Designing a minibinder against a regulator of ribonuclease activity B domain-containing protein

The target sequence: MEFPTDDNGQILAEMHQEGVDLNKSHTLDFFILFEKQADAEKFAKVISEDDLAPATKHQKCPDTGVFEVLVSIEMVPDHQLITDMENYLESIANPLNGYGDGWGILAE

The starting design, a 76-residue minibinder: QHLRPRPWLMTRRESSDDPDARYYRAAFLDEDGRIRYYGRLVEVDGDRLRYSVYYYDDDNYYVPAGELTVPRSAFS

Predicted structure:
């Protein structure tokens, strides 16, 4: 199986090697960071109203003072779909001074 | 308690050369397979991995829950 060489392609290759079935739907967790709590809350509200992201969580990281919104999406981990999702989430986050901090699947 | 740590297989914005990168984020599952705590790696000391742990309250806000230290073998 061939994977693109970018960061998303590299992690997909690792998941494949670890036995993750990339043809099935998985919970993908996207991590979005904000410097202000109010901005994280606005982002979470917009996402919670989206049909694609039924669950979001807020947190303040005590070590760094930034706020994280965890967006959990059930989807097939297709490279193009993941990249499109990252771009979509950042298009909402960036005007709120937020930025993406990666995505992953909780290992079994 | 009998918490089972699980890592995220994930991208990171920082270096991919760190052999411990796979441990940066963990979930600590209870016997029912539910996430009891989320963890961020704060220290690696040989075989020992120390996590700052937290959970989300009913309004999905962060609640710090202290620290847990586990051996690398706990992720097997």
């Amino acid at each position: 199986m061939e994977f693109p060489t970018d960061d998303n392609g590299q992690i997909l290759a690792e998941m494949h090697q670890e036995g993750v079935d990339l043809n099935k739907s998985h919970t993908l967790d996207f991590f979005i960071l904000f410097e202000k709590q109010a901005d994280a809350e606005k982002f979470a509200k917009v996402i919670s109203e989206d049909d694609l992201a039924p669950a979001t969580k807020h947190q303040k990281c005590p070590d760094t003072g930034v706020f994280e919104v965890l967006v959990s999406i059930e989807m097939v981990p297709d490279h193009q779909l993941i990249t499109d999702m990252e771009n979509y989430l950042e298009s909402i986050a960036n005007p709120l001074n937020g930025y993406g901090d990666g995505w992953g699947i909780l290992a079994e | 308690q009998h918490l089972r740590p699980r890592p995220w297989l994930m991208t990171r914005r920082e270096s991919s050369d760190d052999p411990d990168a796979r441990y940066y984020r963990a979930a600590f599952l209870d016997e029912d397979g539910r996430i009891r705590y989320y963890g961020r790696l704060v220290e690696v000391d040989g075989d020992r991995l120390r996590y700052s742990v937290y959970y989300y309250d009913d309004d999905n806000y962060y609640v710090p829950a202290g620290e847990l230290t586990v051996p690398r073998s706990a992720f097997s």

The site on this regulator of ribonuclease activity B domain-containing protein centres on a beta sheet. The binder's first strand and the loop after it form backbone hydrogen bonds with target W103, I105 and A107. Nearby, the target presents hydrophobic F31 and L106, acidic D29, E68 and D101, and a helix carrying I11, E14, M15 and E18. The binder's fourth and fifth strands meet a second patch, from target K57 to P62.

All structures and binding effects here are computed, and would need experiments to confirm them. Each design is made from, and compared with, the best one so far, called the incumbent. Changes always refer to binder residues.

1. The W8L variant is predicted to bind far worse than the starting design. In the binder's first strand, W8 hydrogen-bonds to target D29 and lies against F31, G104, I105 and L106. With leucine, no reliable binding pose emerges. Leucine has neither a flat ring nor a side-chain hydrogen-bond donor, and either omission could matter.

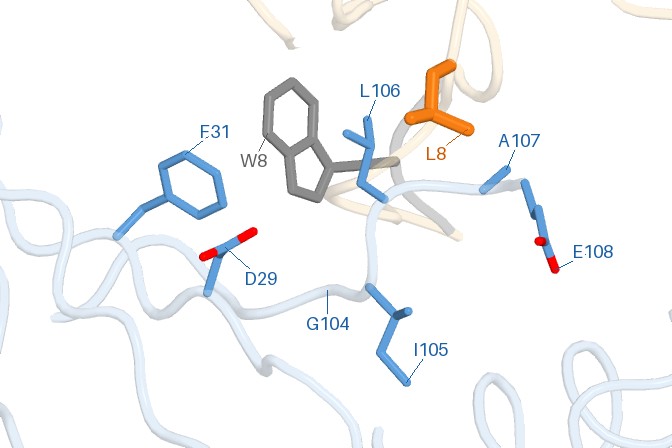
W8L, laid onto the earlier design's pose, with the old side chain in gray, the new one in orange and target residues, including D29, F31 and L106, in blue. Only one of the repeated predictions is pictured each time, with dashes for its possible hydrogen bonds; the text goes by what most predictions agree on, which may be fewer bonds.

2. Y62E is roughly neutral for predicted binding, so the starting design stays. Binder Y62, in the fifth strand, rests on target Q59, K60 and P62, whereas glutamate only grazes that stretch. The ring's packing appears to contribute little.

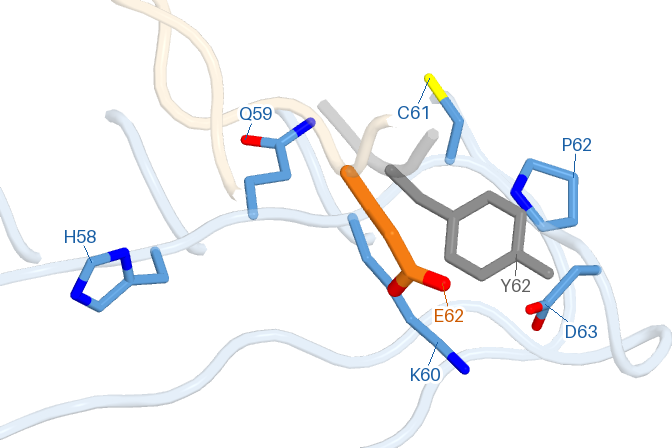
Y62E beside target residues H58 to D63.

3. Predicted binding improves after W8Y, which becomes the incumbent. Tyrosine keeps the hydrogen bond to target D29 and packs against the same residues as tryptophan. Elsewhere, binder Y38 and Y56 gain contact with target L70, and binder Y61 with target K60. A smaller ring that still offers a donor may let the rest of the binder settle closer.

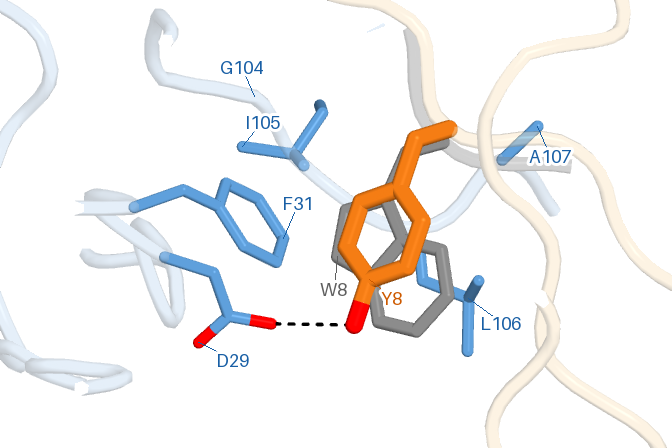
W8Y among target D29, F31 and G104 to A107.

4. With Y8T, the modelled association with the target seems to deteriorate. Of tyrosine's target partners, threonine keeps only G104, and its hydroxyl is probably too close to the backbone to reach D29. Contacts shift elsewhere too: binder M10 leaves target F31, and binder R25 loses its salt bridge to target D101. New links to target E18 and E41 apparently do not compensate.

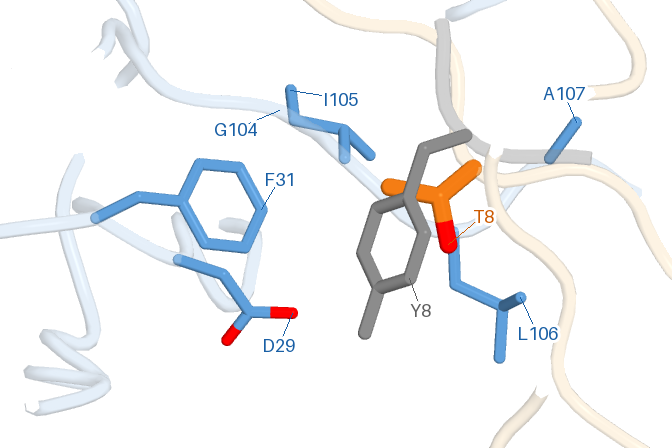
Y8T with target D29, F31 and G104 to A107.

5. In the R12Q variant, predicted binding is essentially preserved, and the incumbent stands. Binder R12, in the loop after the first strand, only brushes target D101 and G102, and glutamine makes no consistent contact. An arginine close to an acid need not form a useful salt bridge, and this one looks dispensable.

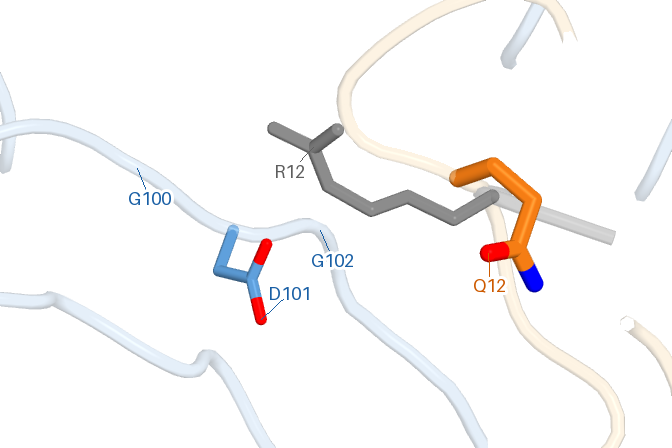
R12Q near target G100, D101 and G102.

6. The R25S variant underperforms the incumbent in predicted binding. From the binder's second strand, R25 lies against target F31 and forms salt bridges with E68 and D101. Serine is short and uncharged and keeps none of this, and binder R40 also loses its bridge to target E68. The acidic pair seems to call for a positive charge on a long side chain.

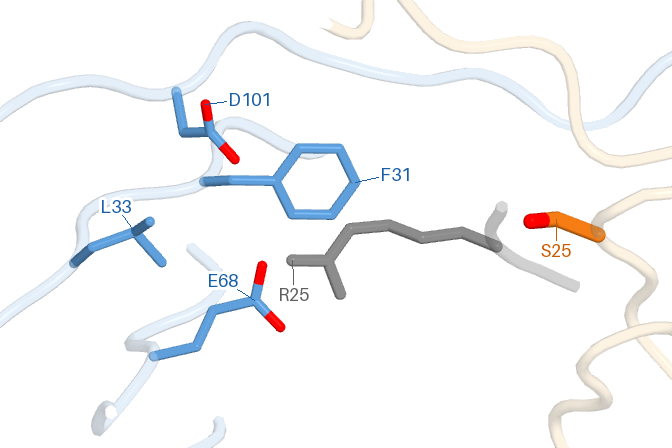
R25S facing target F31, L33, E68 and D101.

7. M10P is a large loss for predicted binding. Binder M10 sits in the first strand against target F31, while the proline variant cannot be placed on the target with confidence. Proline restricts the backbone and lacks an amide hydrogen, so besides removing methionine's side chain it may distort the strand that pairs with the target.

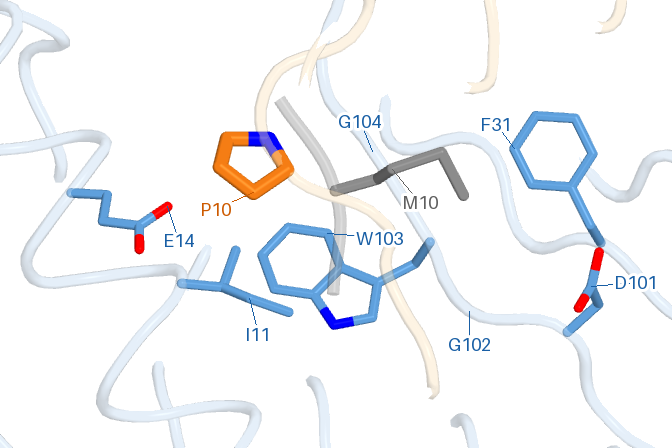
M10P with target I11, F31 and D101 to G104.

8. Predicted binding is reduced after Y8N. Asparagine retains contact with target L106 alone, giving up the D29 hydrogen bond and the rest of the ring's packing. Binder T11 also loses a hydrogen bond to the backbone of target W103. As with threonine, polarity seems insufficient without the reach and surface of a ring.

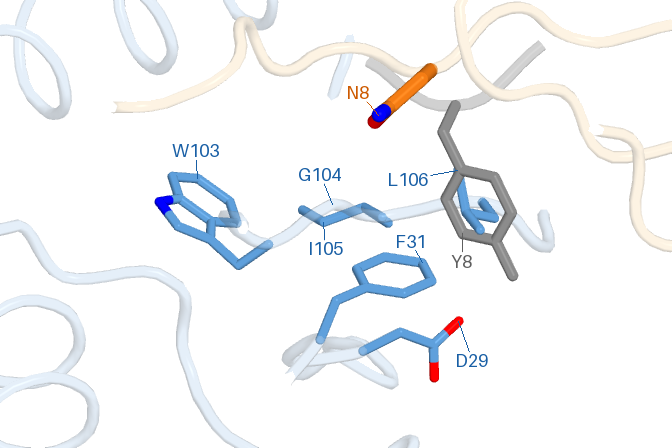
Y8N beside target D29, F31 and W103 to L106.

9. With N60I, the modelled association seems to hold, though the change is not kept. Binder N60, in the fifth strand, touches target K57 and hydrogen-bonds to the backbones of T56 and H58. Isoleucine has no lasting contact, and binder Y62 comes off target K60. That these losses cost so little suggests again that the fifth strand plays a minor part.

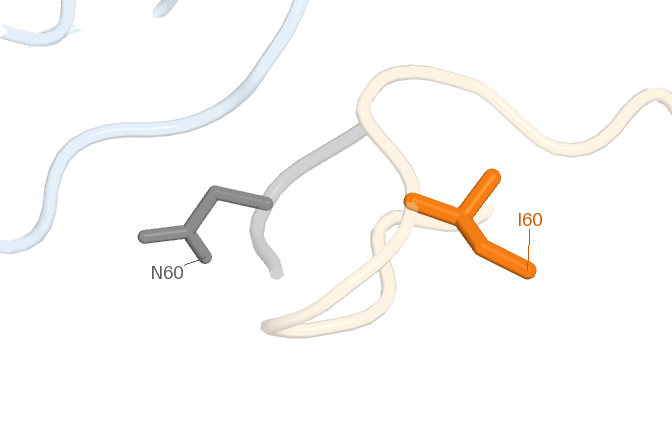
N60I, with the old binder laid onto the new pose and no target residue near enough to draw.

10. In the L9Y variant, the predicted interaction is greatly weakened. Binder L9, in the first strand, nestles against target M15, E18 and A107 while its backbone pairs with I105. The tyrosine variant yields no trustworthy pose, so there are no new contacts to explain the result. The larger ring may be hard to accommodate in this particular binder sequence.

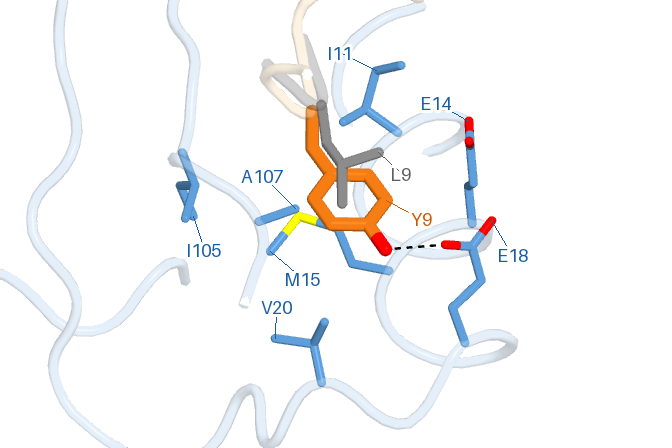
L9Y among target E14, M15, E18, V20, I105 and A107.

11. The M10H variant's predicted binding falls short of the incumbent's. Histidine gives up methionine's contact with target F31 and only skims I11, W103 and G104, while binder Y61 loses target H58 and K60. A rigid, polar ring is plausibly a poor substitute for a flexible, hydrophobic chain here.

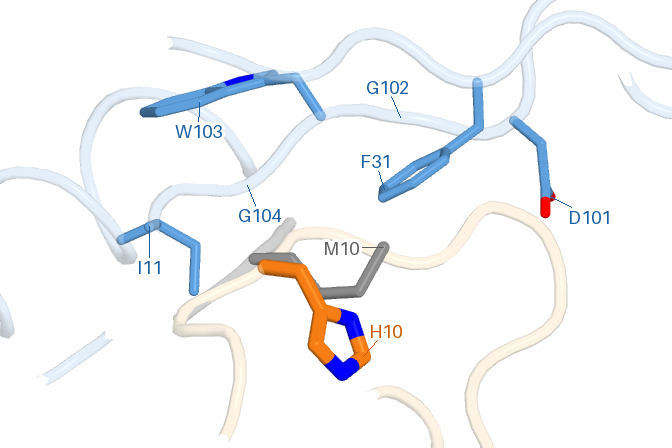
M10H near target I11, F31, W103 and G104.

12. R6K is predicted to be about binding-neutral and is not carried forward. Binder R6, early in the first strand, lies along target L106 and E108 and forms a salt bridge with the latter. Lysine keeps only the packing against E108. Another long, positive side chain seems adequate, even without a defined salt bridge.

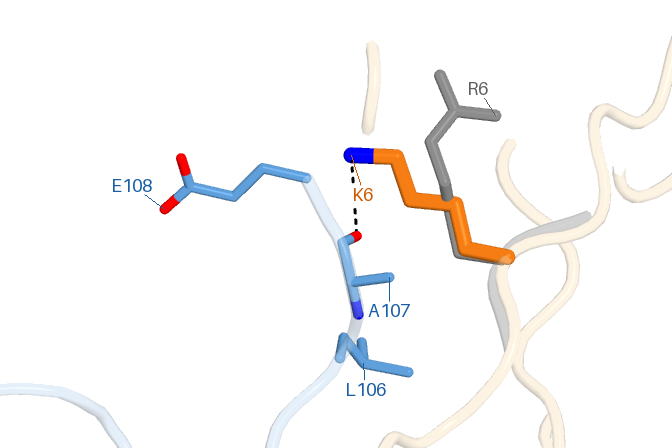
R6K alongside target L106, A107 and E108.

13. Predicted binding drops after R6A. Alanine still touches target L106 but loses E108 altogether. Elsewhere, binder Y56 gains a hydrogen bond to target E68, and binder Y61 leaves target K60. Read alongside lysine, this suggests that reaching E108, or keeping a positive charge near it, matters more at this position than touching L106.

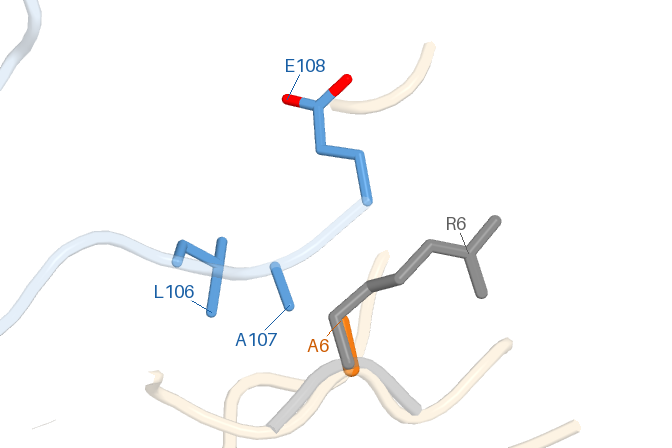
R6A alongside target L106, A107 and E108.

14. With R25Y, the modelled association seems to weaken. Tyrosine makes no stable contact in place of arginine's links to target F31, E68 and D101. Binder A27 and I35 also lose target L106, and binder Y38 loses target L70. Since both a small and a large neutral residue fare worse, bulk alone probably cannot replace arginine's charge and flexible reach.

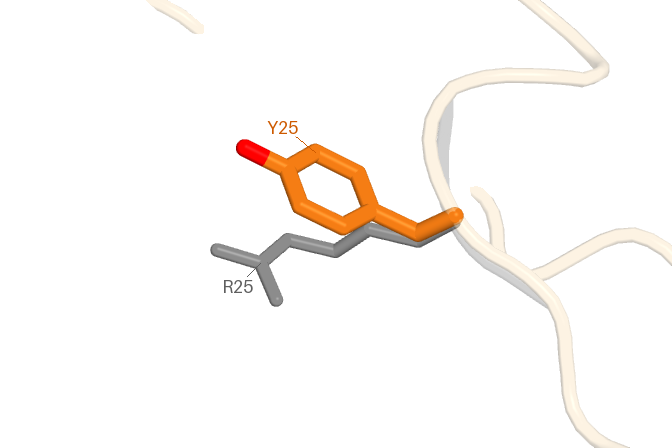
R25Y, with the old binder laid onto the new pose and no target residue within drawing distance.

15. In the P7R variant, the predicted interaction is strengthened, giving a new incumbent that carries W8Y+P7R. Binder P7, in the first strand, touches target A107 and shares a backbone hydrogen bond with it. Arginine gives up that packing, keeps the backbone bond and adds salt bridges to E14 and E18 on the target helix. These charge pairs are the likely source of the gain, which comes despite binder Y61 losing target K60.

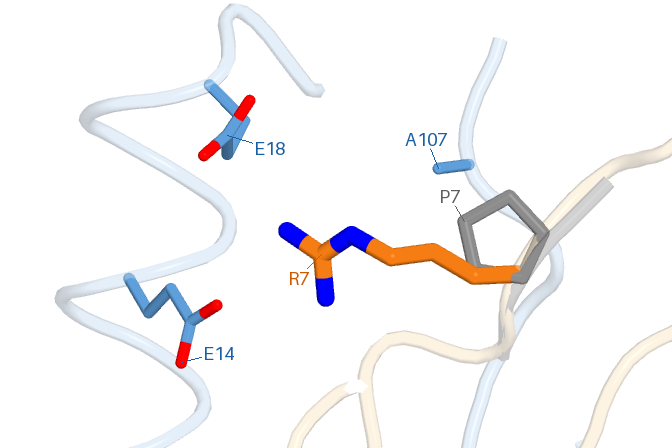
P7R with target E14, E18 and A107.

16. The T11S variant is predicted to bind less well than the new incumbent. Binder T11, just past the first strand, hydrogen-bonds to target W103 through both backbone and side chain, and sits against D7, I11 and W103. Serine keeps the W103 interactions but loses D7 and I11. Despite a few contacts gained elsewhere, the result points to useful packing by threonine's extra methyl group.

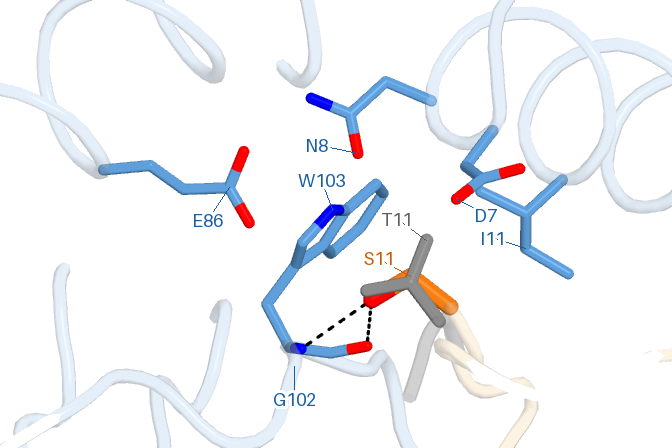
T11S among target D7, N8, I11, G102 and W103.

17. M10L is a large loss for predicted binding. In the incumbent, binder M10 touches target F31 and G102, while leucine keeps only F31. Binder R6, R13 and Y24 lose contacts with target L106, Y99 and D101, respectively, although binder L9 gains packing against target I105. Leucine's branch may fit less well than methionine's slender chain, but the contacts do not fully explain so steep a fall.

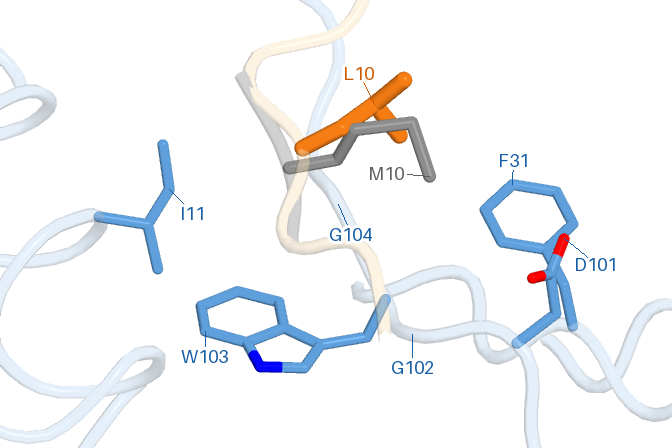
M10L beside target I11, F31 and D101 to G104.

18. Predicted binding is sharply reduced after Y8L. Without tyrosine's hydrogen bond to target D29 and its ring over F31 and G104 to L106, the binder finds no dependable pose. This echoes W8L and supports the inference that hydrophobicity alone does not satisfy position 8.

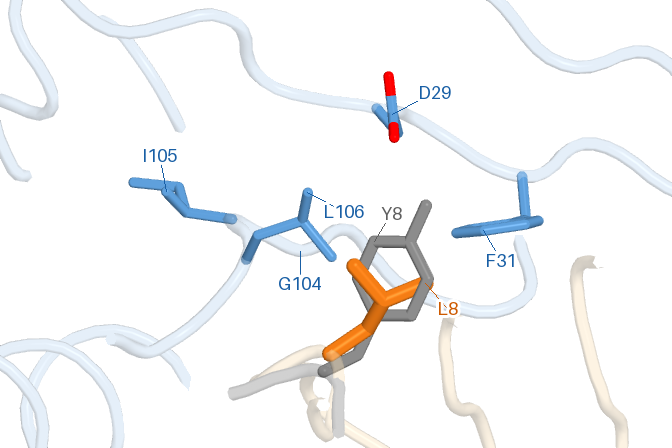
Y8L with target D29, F31 and G104 to L106.

19. With L9Y+S52E, the modelled association seems to improve, and both changes are kept. Binder Y9 retains leucine's contacts, extends to target E14 and V20, and hydrogen-bonds to E18. In the binder's fourth strand, S52 only grazes target D63, whereas E52 rests on target P62 but brings a like charge near D63. Elsewhere, binder R13 gains a backbone hydrogen bond to target D101, while the losses include binder M10's contact with target F31. Neither change can take the credit alone. L9Y fares far worse in design 10, so its value seems to depend on S52E, the inherited P7R, or both.

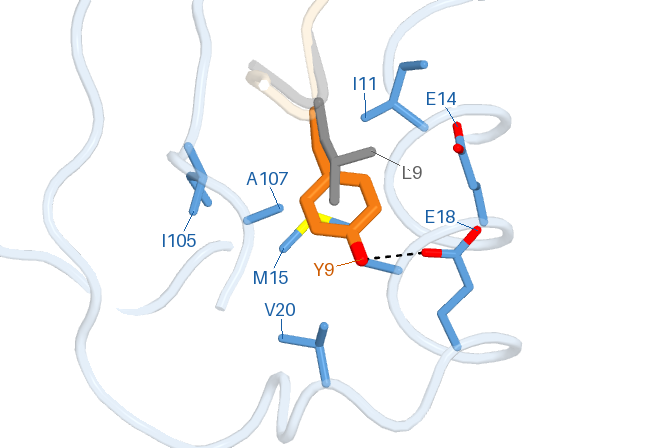
L9Y among target E14, M15, E18, V20, I105 and A107.

The best design overall carries P7R+W8Y+L9Y+S52E. It is predicted to bind far better than the starting design, and its interface is modelled with confidence.

Its sequence: QHLRPRRYYMTRRESSDDPDARYYRAAFLDEDGRIRYYGRLVEVDGDRLRYEVYYYDDDNYYVPAGELTVPRSAFS

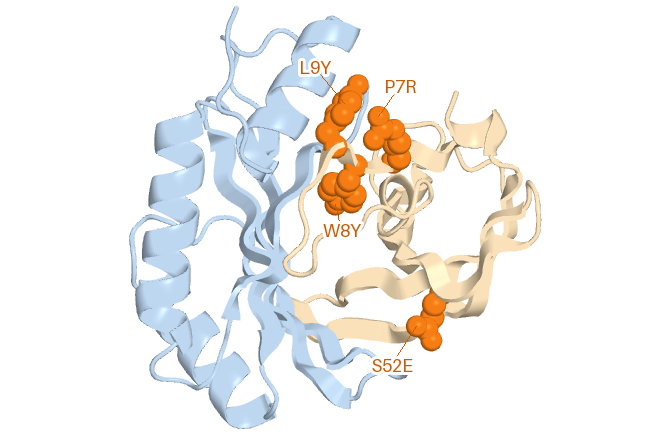
The whole final complex, with the target in pale blue, the binder in pale orange and the side chains that differ from the start as orange spheres.

The predictions favor a binder whose first strand and following loop pair with the target backbone from W103 to A107. Binder position 8 does best with an aromatic ring that can donate a hydrogen bond to target D29, with tyrosine ahead of tryptophan. Position 10 favors methionine over every replacement tried, though its contact with target F31 is absent from the best design and cannot be the whole reason. Position 11 favors threonine, which combines hydrogen bonding with packing. Position 9 takes leucine against the target helix, with tyrosine favored only in the company of R7 and E52.

Around that strand, the predictions favor long, positive side chains that reach the target's acids: arginine at binder position 7 for E14 and E18, arginine at 25 for E68 and D101, and arginine or lysine at 6 for E108. Binder positions 12, 60 and 62 each tolerate the one replacement tried. The choices to avoid, on these predictions, are leucine or short polar residues at 8, proline, histidine or leucine at 10, serine at 11, and loss of the long, positive side chain at 6 or 25.